Antibody mutations against a DUF6922 domain-containing protein

The target, a DUF6922 domain-containing protein from Bacteroidota or possibly one domain of it: MYFGDYKNFPDVTLNPKLLWEFNLSDFDYSEMRDVVVQRVIERGWPKDWYFILNKYGVEGVKLAIKNLAYLNDKDMIFVSHQFNIPITSMKCYEKKQSVNHTGTPKHFNE

The starting antibody Fv: VH: QVQLQESGPGLVKPSQTLSLTCSFSGFSLTTPGEDLGWIRQPSGKGLEWLAYINGLGSTLYNPSLKSRLTISKDTSKNQVSLKITSVTAADTAVYFCARDGRDGFDYWGQGTLVTVSS VL: DIQMTQSTSSLSASVGDRVTITCRASQRIDENLAWYQQKPGKAVKLLIYYANNLQSGVPSRFSGSGSGTDYTLTISSLQQEDFATYFCQQDYSKYATFGQGTKLEIK

Structure prediction before any mutation:
Amino acid sequence: MYFGDYKNFPDVTLNPKLLWEFNLSDFDYSEMRDVVVQRVIERGWPKDWYFILNKYGVEGVKLAIKNLAYLNDKDMIFVSHQFNIPITSMKCYEKKQSVNHTGTPKHFNE
Amino acid sequence: QVQLQESGPGLVKPSQTLSLTCSFSGFSLTTPGEDLGWIRQPSGKGLEWLAYINGLGSTLYNPSLKSRLTISKDTSKNQVSLKITSVTAADTAVYFCARDGRDGFDYWGQGTLVTVSS
Amino acid sequence: DIQMTQSTSSLSASVGDRVTITCRASQRIDENLAWYQQKPGKAVKLLIYYANNLQSGVPSRFSGSGSGTDYTLTISSLQQEDFATYFCQQDYSKYATFGQGTKLEIK
């Protein structure tokens, strides 16, 4: 797993720019897990990845990934491979396939 | 390919509202992970960030100008607008729009000069 | 607000010189630092992101380094087209801030 050494870096902090639209003084990281995980996937660097893995654990991060409504194709493939998550179990994949069948004629993988 | 182009009035009188438009192509401001920002540069000075807008319509303003700034988007036209109220000579600058992503401001427009003068 | 300081406002150098431009943040920014090149009448170009990653299409003579609060941009062998103004920018705070710029001039 990429970032598998995260336990060696338990004290890292998240780059606050990743959550720029929120007021961080009253931000609930547990309630907002899926938002935080998505921002790290989209815009994060190694310290940000270490933060979410220490905060939520590998299983918490995997659950968040499965719940995301959107990821671009590159990010979807990356997290599927890195966390050993079947791409068909991810809501963002199902949503793209549903749009392709009902609104867009192009297939996701093409 | 990503392209951005600013348009503005060129000349604005003091106390009026400055309106700028960024027209862009090669990306959609409806996709998470990419934001659009406005940056300005007064003559002979450094760069000053003004505002962000994201694909969901969330906005953020430079606190030193916040009460005077409004950023908005029209996704059907691939355009973002910036308004600055009650302008003075201090608002004379070249105004840029730029895409902001994981890699910083990776694509910029060429800039448009706005002069505030009587 | 995070202040970005480029202590040198201008540098004179000759083609072929090795040039180093420095940037200091008022607090730690965890390598969330970008470098930009600006020439008069041209769009600003991103050179370096996340302190040391070279943007696609930027010549390999450009490099970035640093950590914590202290960062550098290096041009290993200066070319005629490299005479420009260089800005650092922190990508850590939600309020983007830039250094004052360092103008690189022909000696």

The site combines the target's basic residues K17, R43 and K47 with the aromatic rings of W20, W45 and Y70, which lie in loops. It also includes N15, P16 and P46 and the acidic E21 and E42.

Antibody residues are marked HC for the heavy chain or LC for the light chain, and unmarked residues belong to the target. Numbering is sequential along each chain. All structures and binding outcomes here are model predictions, and experiments might show something different. Each mutant is made from, and compared with, the best design so far, called the reference, which is initially the starting Fv.

1. LC D91L replaces an aspartate in CDR-L3 that lies against K17, forms a salt bridge with it and makes a backbone hydrogen bond to N15. True or false: the mutant and the reference are predicted to bind about equally? False; predicted binding is far worse. The mutant cannot be placed reliably on the target, probably because leucine has no charge to pair with K17.

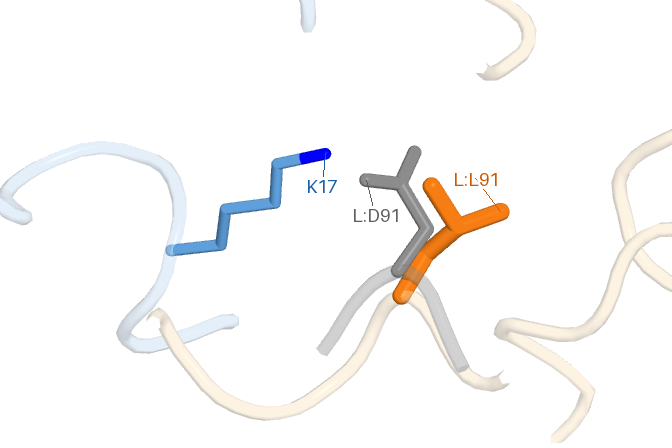
LC D91L is shown with target K17, with the old side chain gray, the new one orange and the target blue. The close-ups each come from a single predicted structure, whose polar contacts are dashed; a bond that most other predictions lack is treated as absent in the text.

2. LC D91Y exchanges the same partner of N15 and K17 for tyrosine. Would you expect this mutant to bind more or less avidly than the reference? Far less avidly, the model predicts, and with no clear binding arrangement. A ring and a hydroxyl serve no better than leucine, which suggests that the position needs aspartate's charge, its compact size or both.

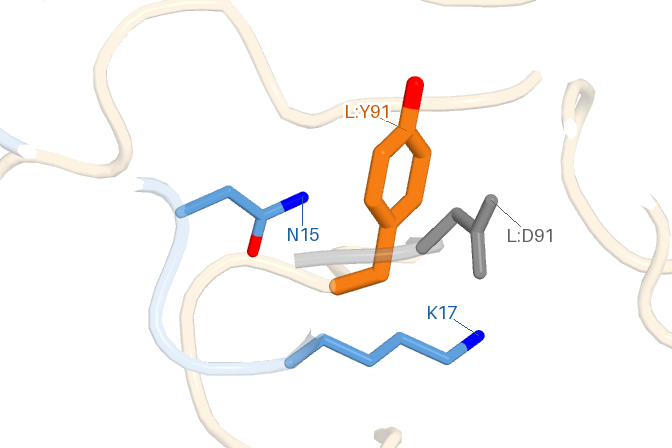
LC D91Y is shown with target N15 and K17.

3. HC D35Y changes a CDR-H1 aspartate that touches W20, hydrogen-bonds to it and forms a salt bridge with R43. How does the mutant stack up against the reference on predicted binding? It falls far behind, and its contacts are uncertain. One small acidic group serves two target residues here, a job that bulky, neutral tyrosine is unlikely to manage.

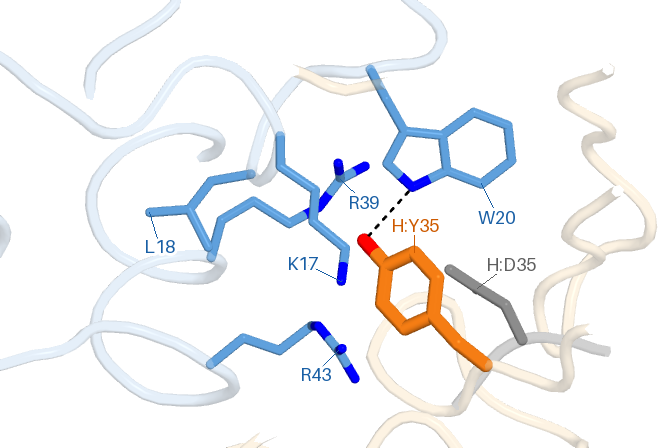
HC D35Y is shown with target K17, L18, W20, R39 and R43.

4. HC D100F puts phenylalanine in place of a CDR-H3 aspartate that forms salt bridges with K17 and R43 and a backbone hydrogen bond to R43. Is it true that predicted binding stays about the same? No; it is much weaker, and no dependable complex emerges. Removing a negative charge shared by two positive side chains likely makes them costly to bury.

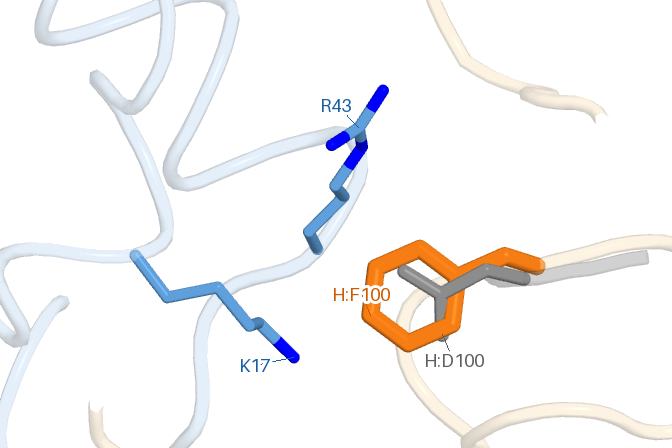
HC D100F is shown with target K17 and R43.

5. HC T31L substitutes leucine for the CDR-H1 threonine that rests against Y70. Does the mutant bind more or less avidly than the reference in the model? Far less avidly, by prediction. Its placement is uncertain, and the old contact alone does not explain so large a loss, although leucine may be the wrong shape for this spot.

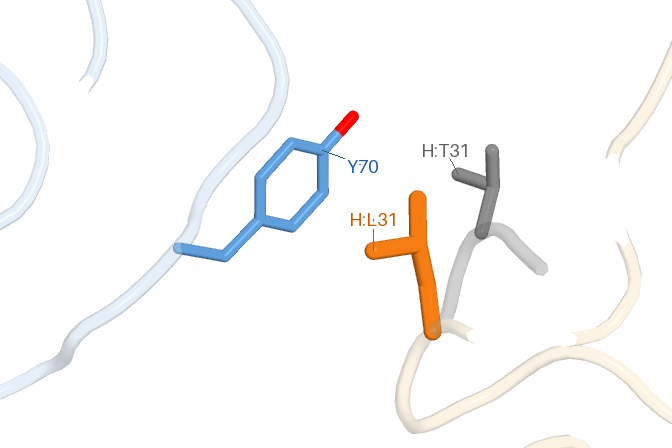
HC T31L is shown with target Y70.

6. HC G101Y adds a ring to CDR-H3 where glycine makes a backbone hydrogen bond to R43. Where does the mutant stand against the reference? Far behind in computed binding, with no trustworthy fit to the target. Glycine may permit a close approach or a loop shape that tyrosine prevents.

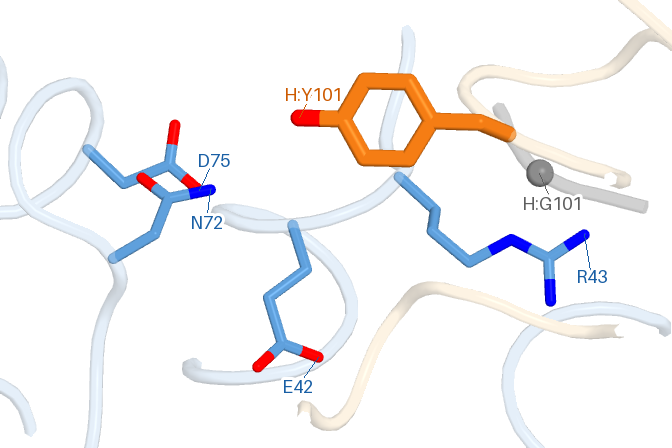
HC G101Y is shown with target E42, R43, N72 and D75.

7. LC N53L replaces a CDR-L2 asparagine that only grazes W45. True or false: the mutant and the reference are predicted to bind about equally? True, about equally. Leucine does settle against W45, but the added contact appears too peripheral to bring a net gain, and the mutation is not carried forward.

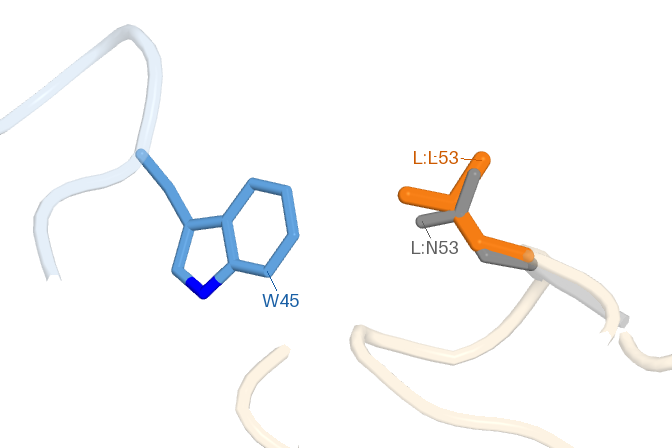
LC N53L is shown with target W45.

8. LC Y50M swaps in methionine for the CDR-L2 tyrosine that lies against W45 and P46. Can you tell whether the mutant binds more or less avidly than the reference? It is predicted to bind far less avidly, and its interface is unresolved. A flat, rigid ring probably matches these two target rings better than a flexible chain does.

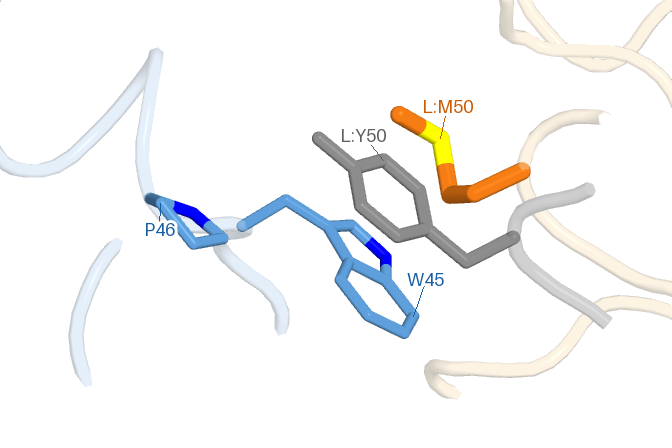
LC Y50M is shown with target W45 and P46.

9. HC N54E turns a CDR-H2 asparagine that contacts W20 into glutamate. How does the mutant compare with the reference? Its predicted binding trails by a wide margin, and the model finds no convincing way to seat it. One plausible cause is repulsion between the new negative charge and the neighboring E21.

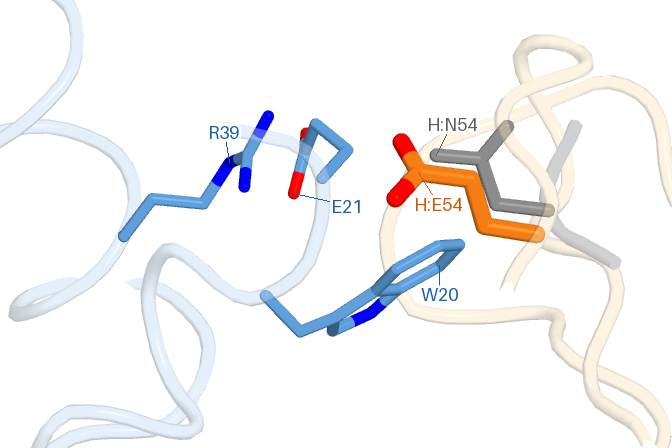
HC N54E, laid onto the earlier design's pose, is shown with target W20, E21 and R39.

10. LC K94L replaces a CDR-L3 lysine that leans on W20. Is it true that the mutant and the reference bind about equally in the model? No; predicted binding is far worse, and the new contacts cannot be assigned. Lysine's reach or charge may matter, but its contact with W20 does not settle which.

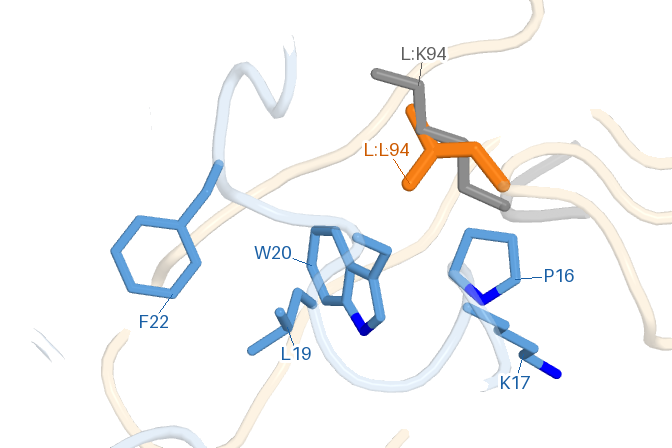
LC K94L, laid onto the earlier design's pose, is shown with target P16, K17, L19, W20 and F22.

11. HC G33M gives a long side chain to a CDR-H1 glycine that just brushes E42 and R43. Would you expect more or less avid binding than with the reference? The prediction is far less avid binding, without a well-defined complex. Methionine may need more room than this part of the interface offers.

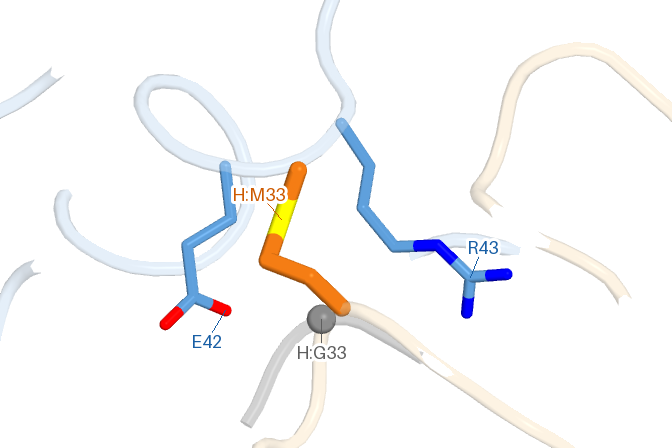
HC G33M, laid onto the earlier design's pose, is shown with target E42 and R43.

12. HC S58G removes the side chain of a CDR-H2 serine that touches W20 and E21. How does the mutant measure up to the reference? It is far behind in predicted binding, and its position on the target is in doubt. Glycine may both leave a gap beside W20 and loosen the antibody loop.

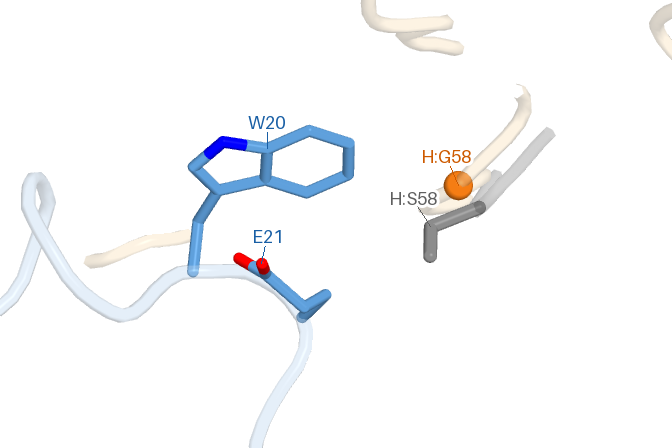
HC S58G is shown with target W20 and E21.

13. HC D103E lengthens an acidic CDR-H3 side chain that has only a glancing contact with W45. True or false: the mutant and the reference are predicted to bind about equally? False; predicted binding is better, and the mutant becomes the reference. The glutamate makes no lasting contact with the target, so the contacts do not explain the gain.

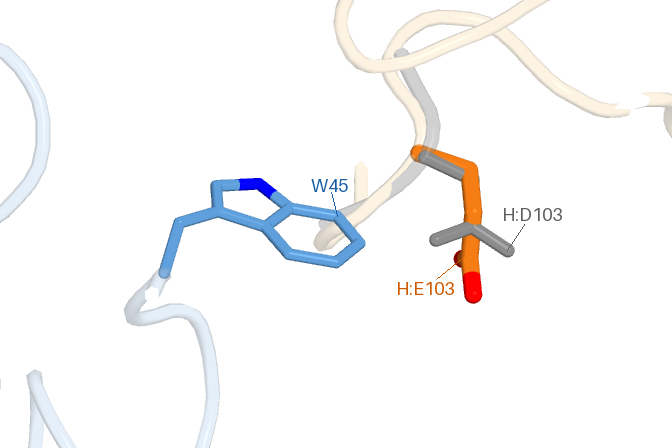
HC D103E is shown with target W45.

14. HC P32G replaces a rigid CDR-H1 proline that sits against Y70. Does the mutant bind more or less avidly than the reference, which now carries HC D103E? More avidly, the model predicts, so this mutation is kept too. The glycine itself only skims R39, E42 and R43, but HC G33 gains a backbone hydrogen bond to E42, and HC R102 gains a salt bridge with D75. Freeing the backbone probably lets the heavy-chain loops fit the target more closely.

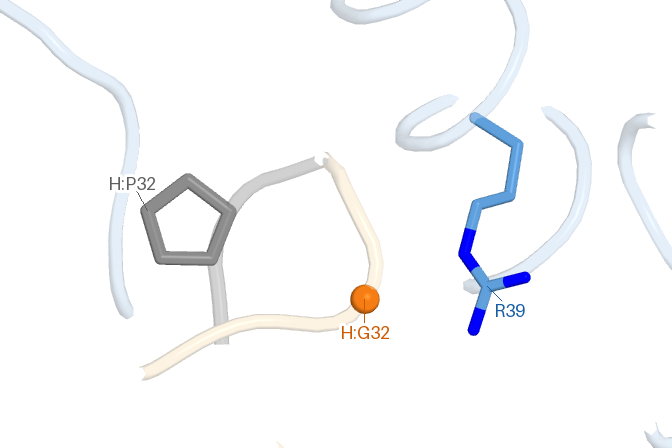
HC P32G is shown with target R39, with the old antibody laid onto the new pose.

15. HC N54D changes the CDR-H2 asparagine that contacts W20 and, in the current reference, also hydrogen-bonds to E21. How does the mutant stack up against the reference? Far behind in predicted binding, with no reliable bound structure, so asparagine stays. Aspartate is nearly the size of asparagine yet fares poorly, as glutamate does, which points to negative charge beside E21 as the likely problem.

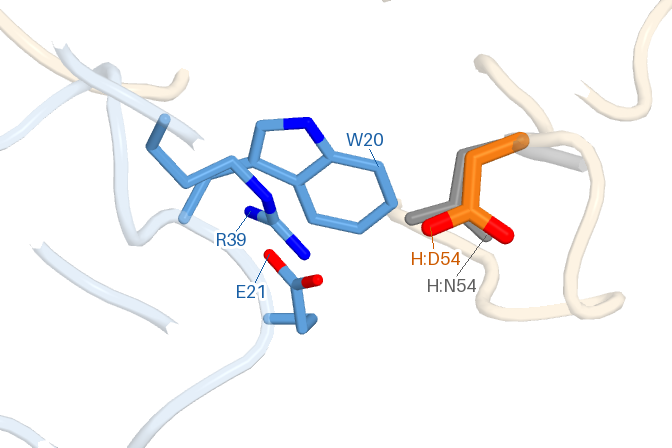
HC N54D, laid onto the earlier design's pose, is shown with target W20, E21 and R39.

16. HC G33A adds a methyl group to the CDR-H1 glycine that now makes a backbone hydrogen bond to E42. Is it true that predicted binding stays about the same? No; it improves, and the mutant becomes the reference. Alanine nestles against E42 and HC G32 gains a backbone hydrogen bond to R43, while LC D91 loses its packing against K17 but keeps the salt bridge. A methyl seems to fill a space too small for methionine, though that comparison is imperfect because the methionine mutant still has HC P32.

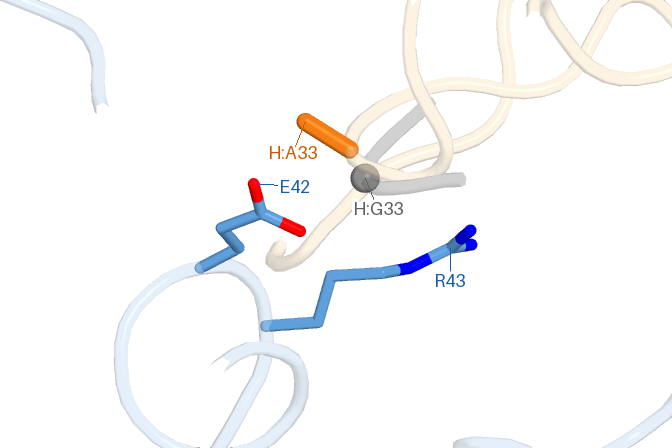
HC G33A is shown with target E42 and R43.

17. HC A33K puts a long, positive side chain where that alanine meets E42. Would you expect the mutant to bind more or less avidly than the reference? Less avidly, by prediction, so alanine stays. Lysine still touches E42 and forms a salt bridge with D75. However, HC R102 loses its own bridge to D75 and its hydrogen bonds to the backbone of I41 and E42, bonding instead to the backbone of G44. The lysine appears to compete with a well-placed arginine, costing more than it adds.

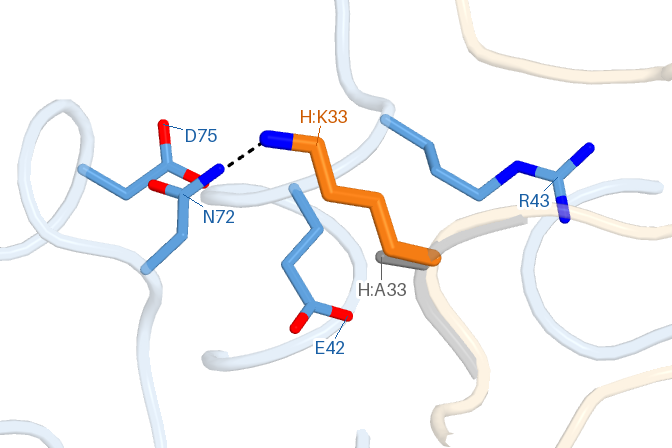
HC A33K is shown with target E42, R43, N72 and D75.

The best design of the series carries HC P32G, HC G33A and HC D103E. It is predicted to bind far better than the starting Fv, and its interface is modelled with confidence.

Its sequence: VH: QVQLQESGPGLVKPSQTLSLTCSFSGFSLTTGAEDLGWIRQPSGKGLEWLAYINGLGSTLYNPSLKSRLTISKDTSKNQVSLKITSVTAADTAVYFCARDGREGFDYWGQGTLVTVSS VL: DIQMTQSTSSLSASVGDRVTITCRASQRIDENLAWYQQKPGKAVKLLIYYANNLQSGVPSRFSGSGSGTDYTLTISSLQQEDFATYFCQQDYSKYATFGQGTKLEIK

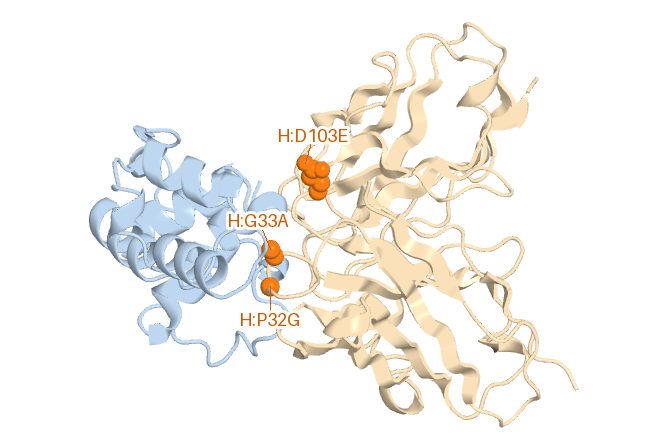
The whole final complex is shown with the target pale blue, the antibody pale orange and the side chains that differ from the start as orange spheres.

For this target, the predictions favor acidic side chains facing its positive charges. LC D91 pairs with K17, HC D35 with R43, and HC D100 with both, and every larger, neutral replacement tried there sharply weakens predicted binding. LC D30 and LC E31 pair with K47, though no mutant tests them.

Around the target's rings, the predictions favor closely matched shapes: aromatic LC Y50 against W45 and P46, compact HC T31 against Y70, and neutral HC N54, small HC S58 and long LC K94 around W20. Near E42 and R43 they favor flexible HC G32 followed by small HC A33, with HC R102 free to reach D75 and the target backbone. They also prefer glutamate at HC position 103, for reasons the contacts leave open.

The predictions argue against negative charge at HC position 54, long side chains at HC position 33, a bulky ring in place of HC G101 and removal of the HC S58 side chain. Added hydrophobic contact or a new salt bridge need not strengthen predicted binding, especially when it displaces an interaction the antibody already makes.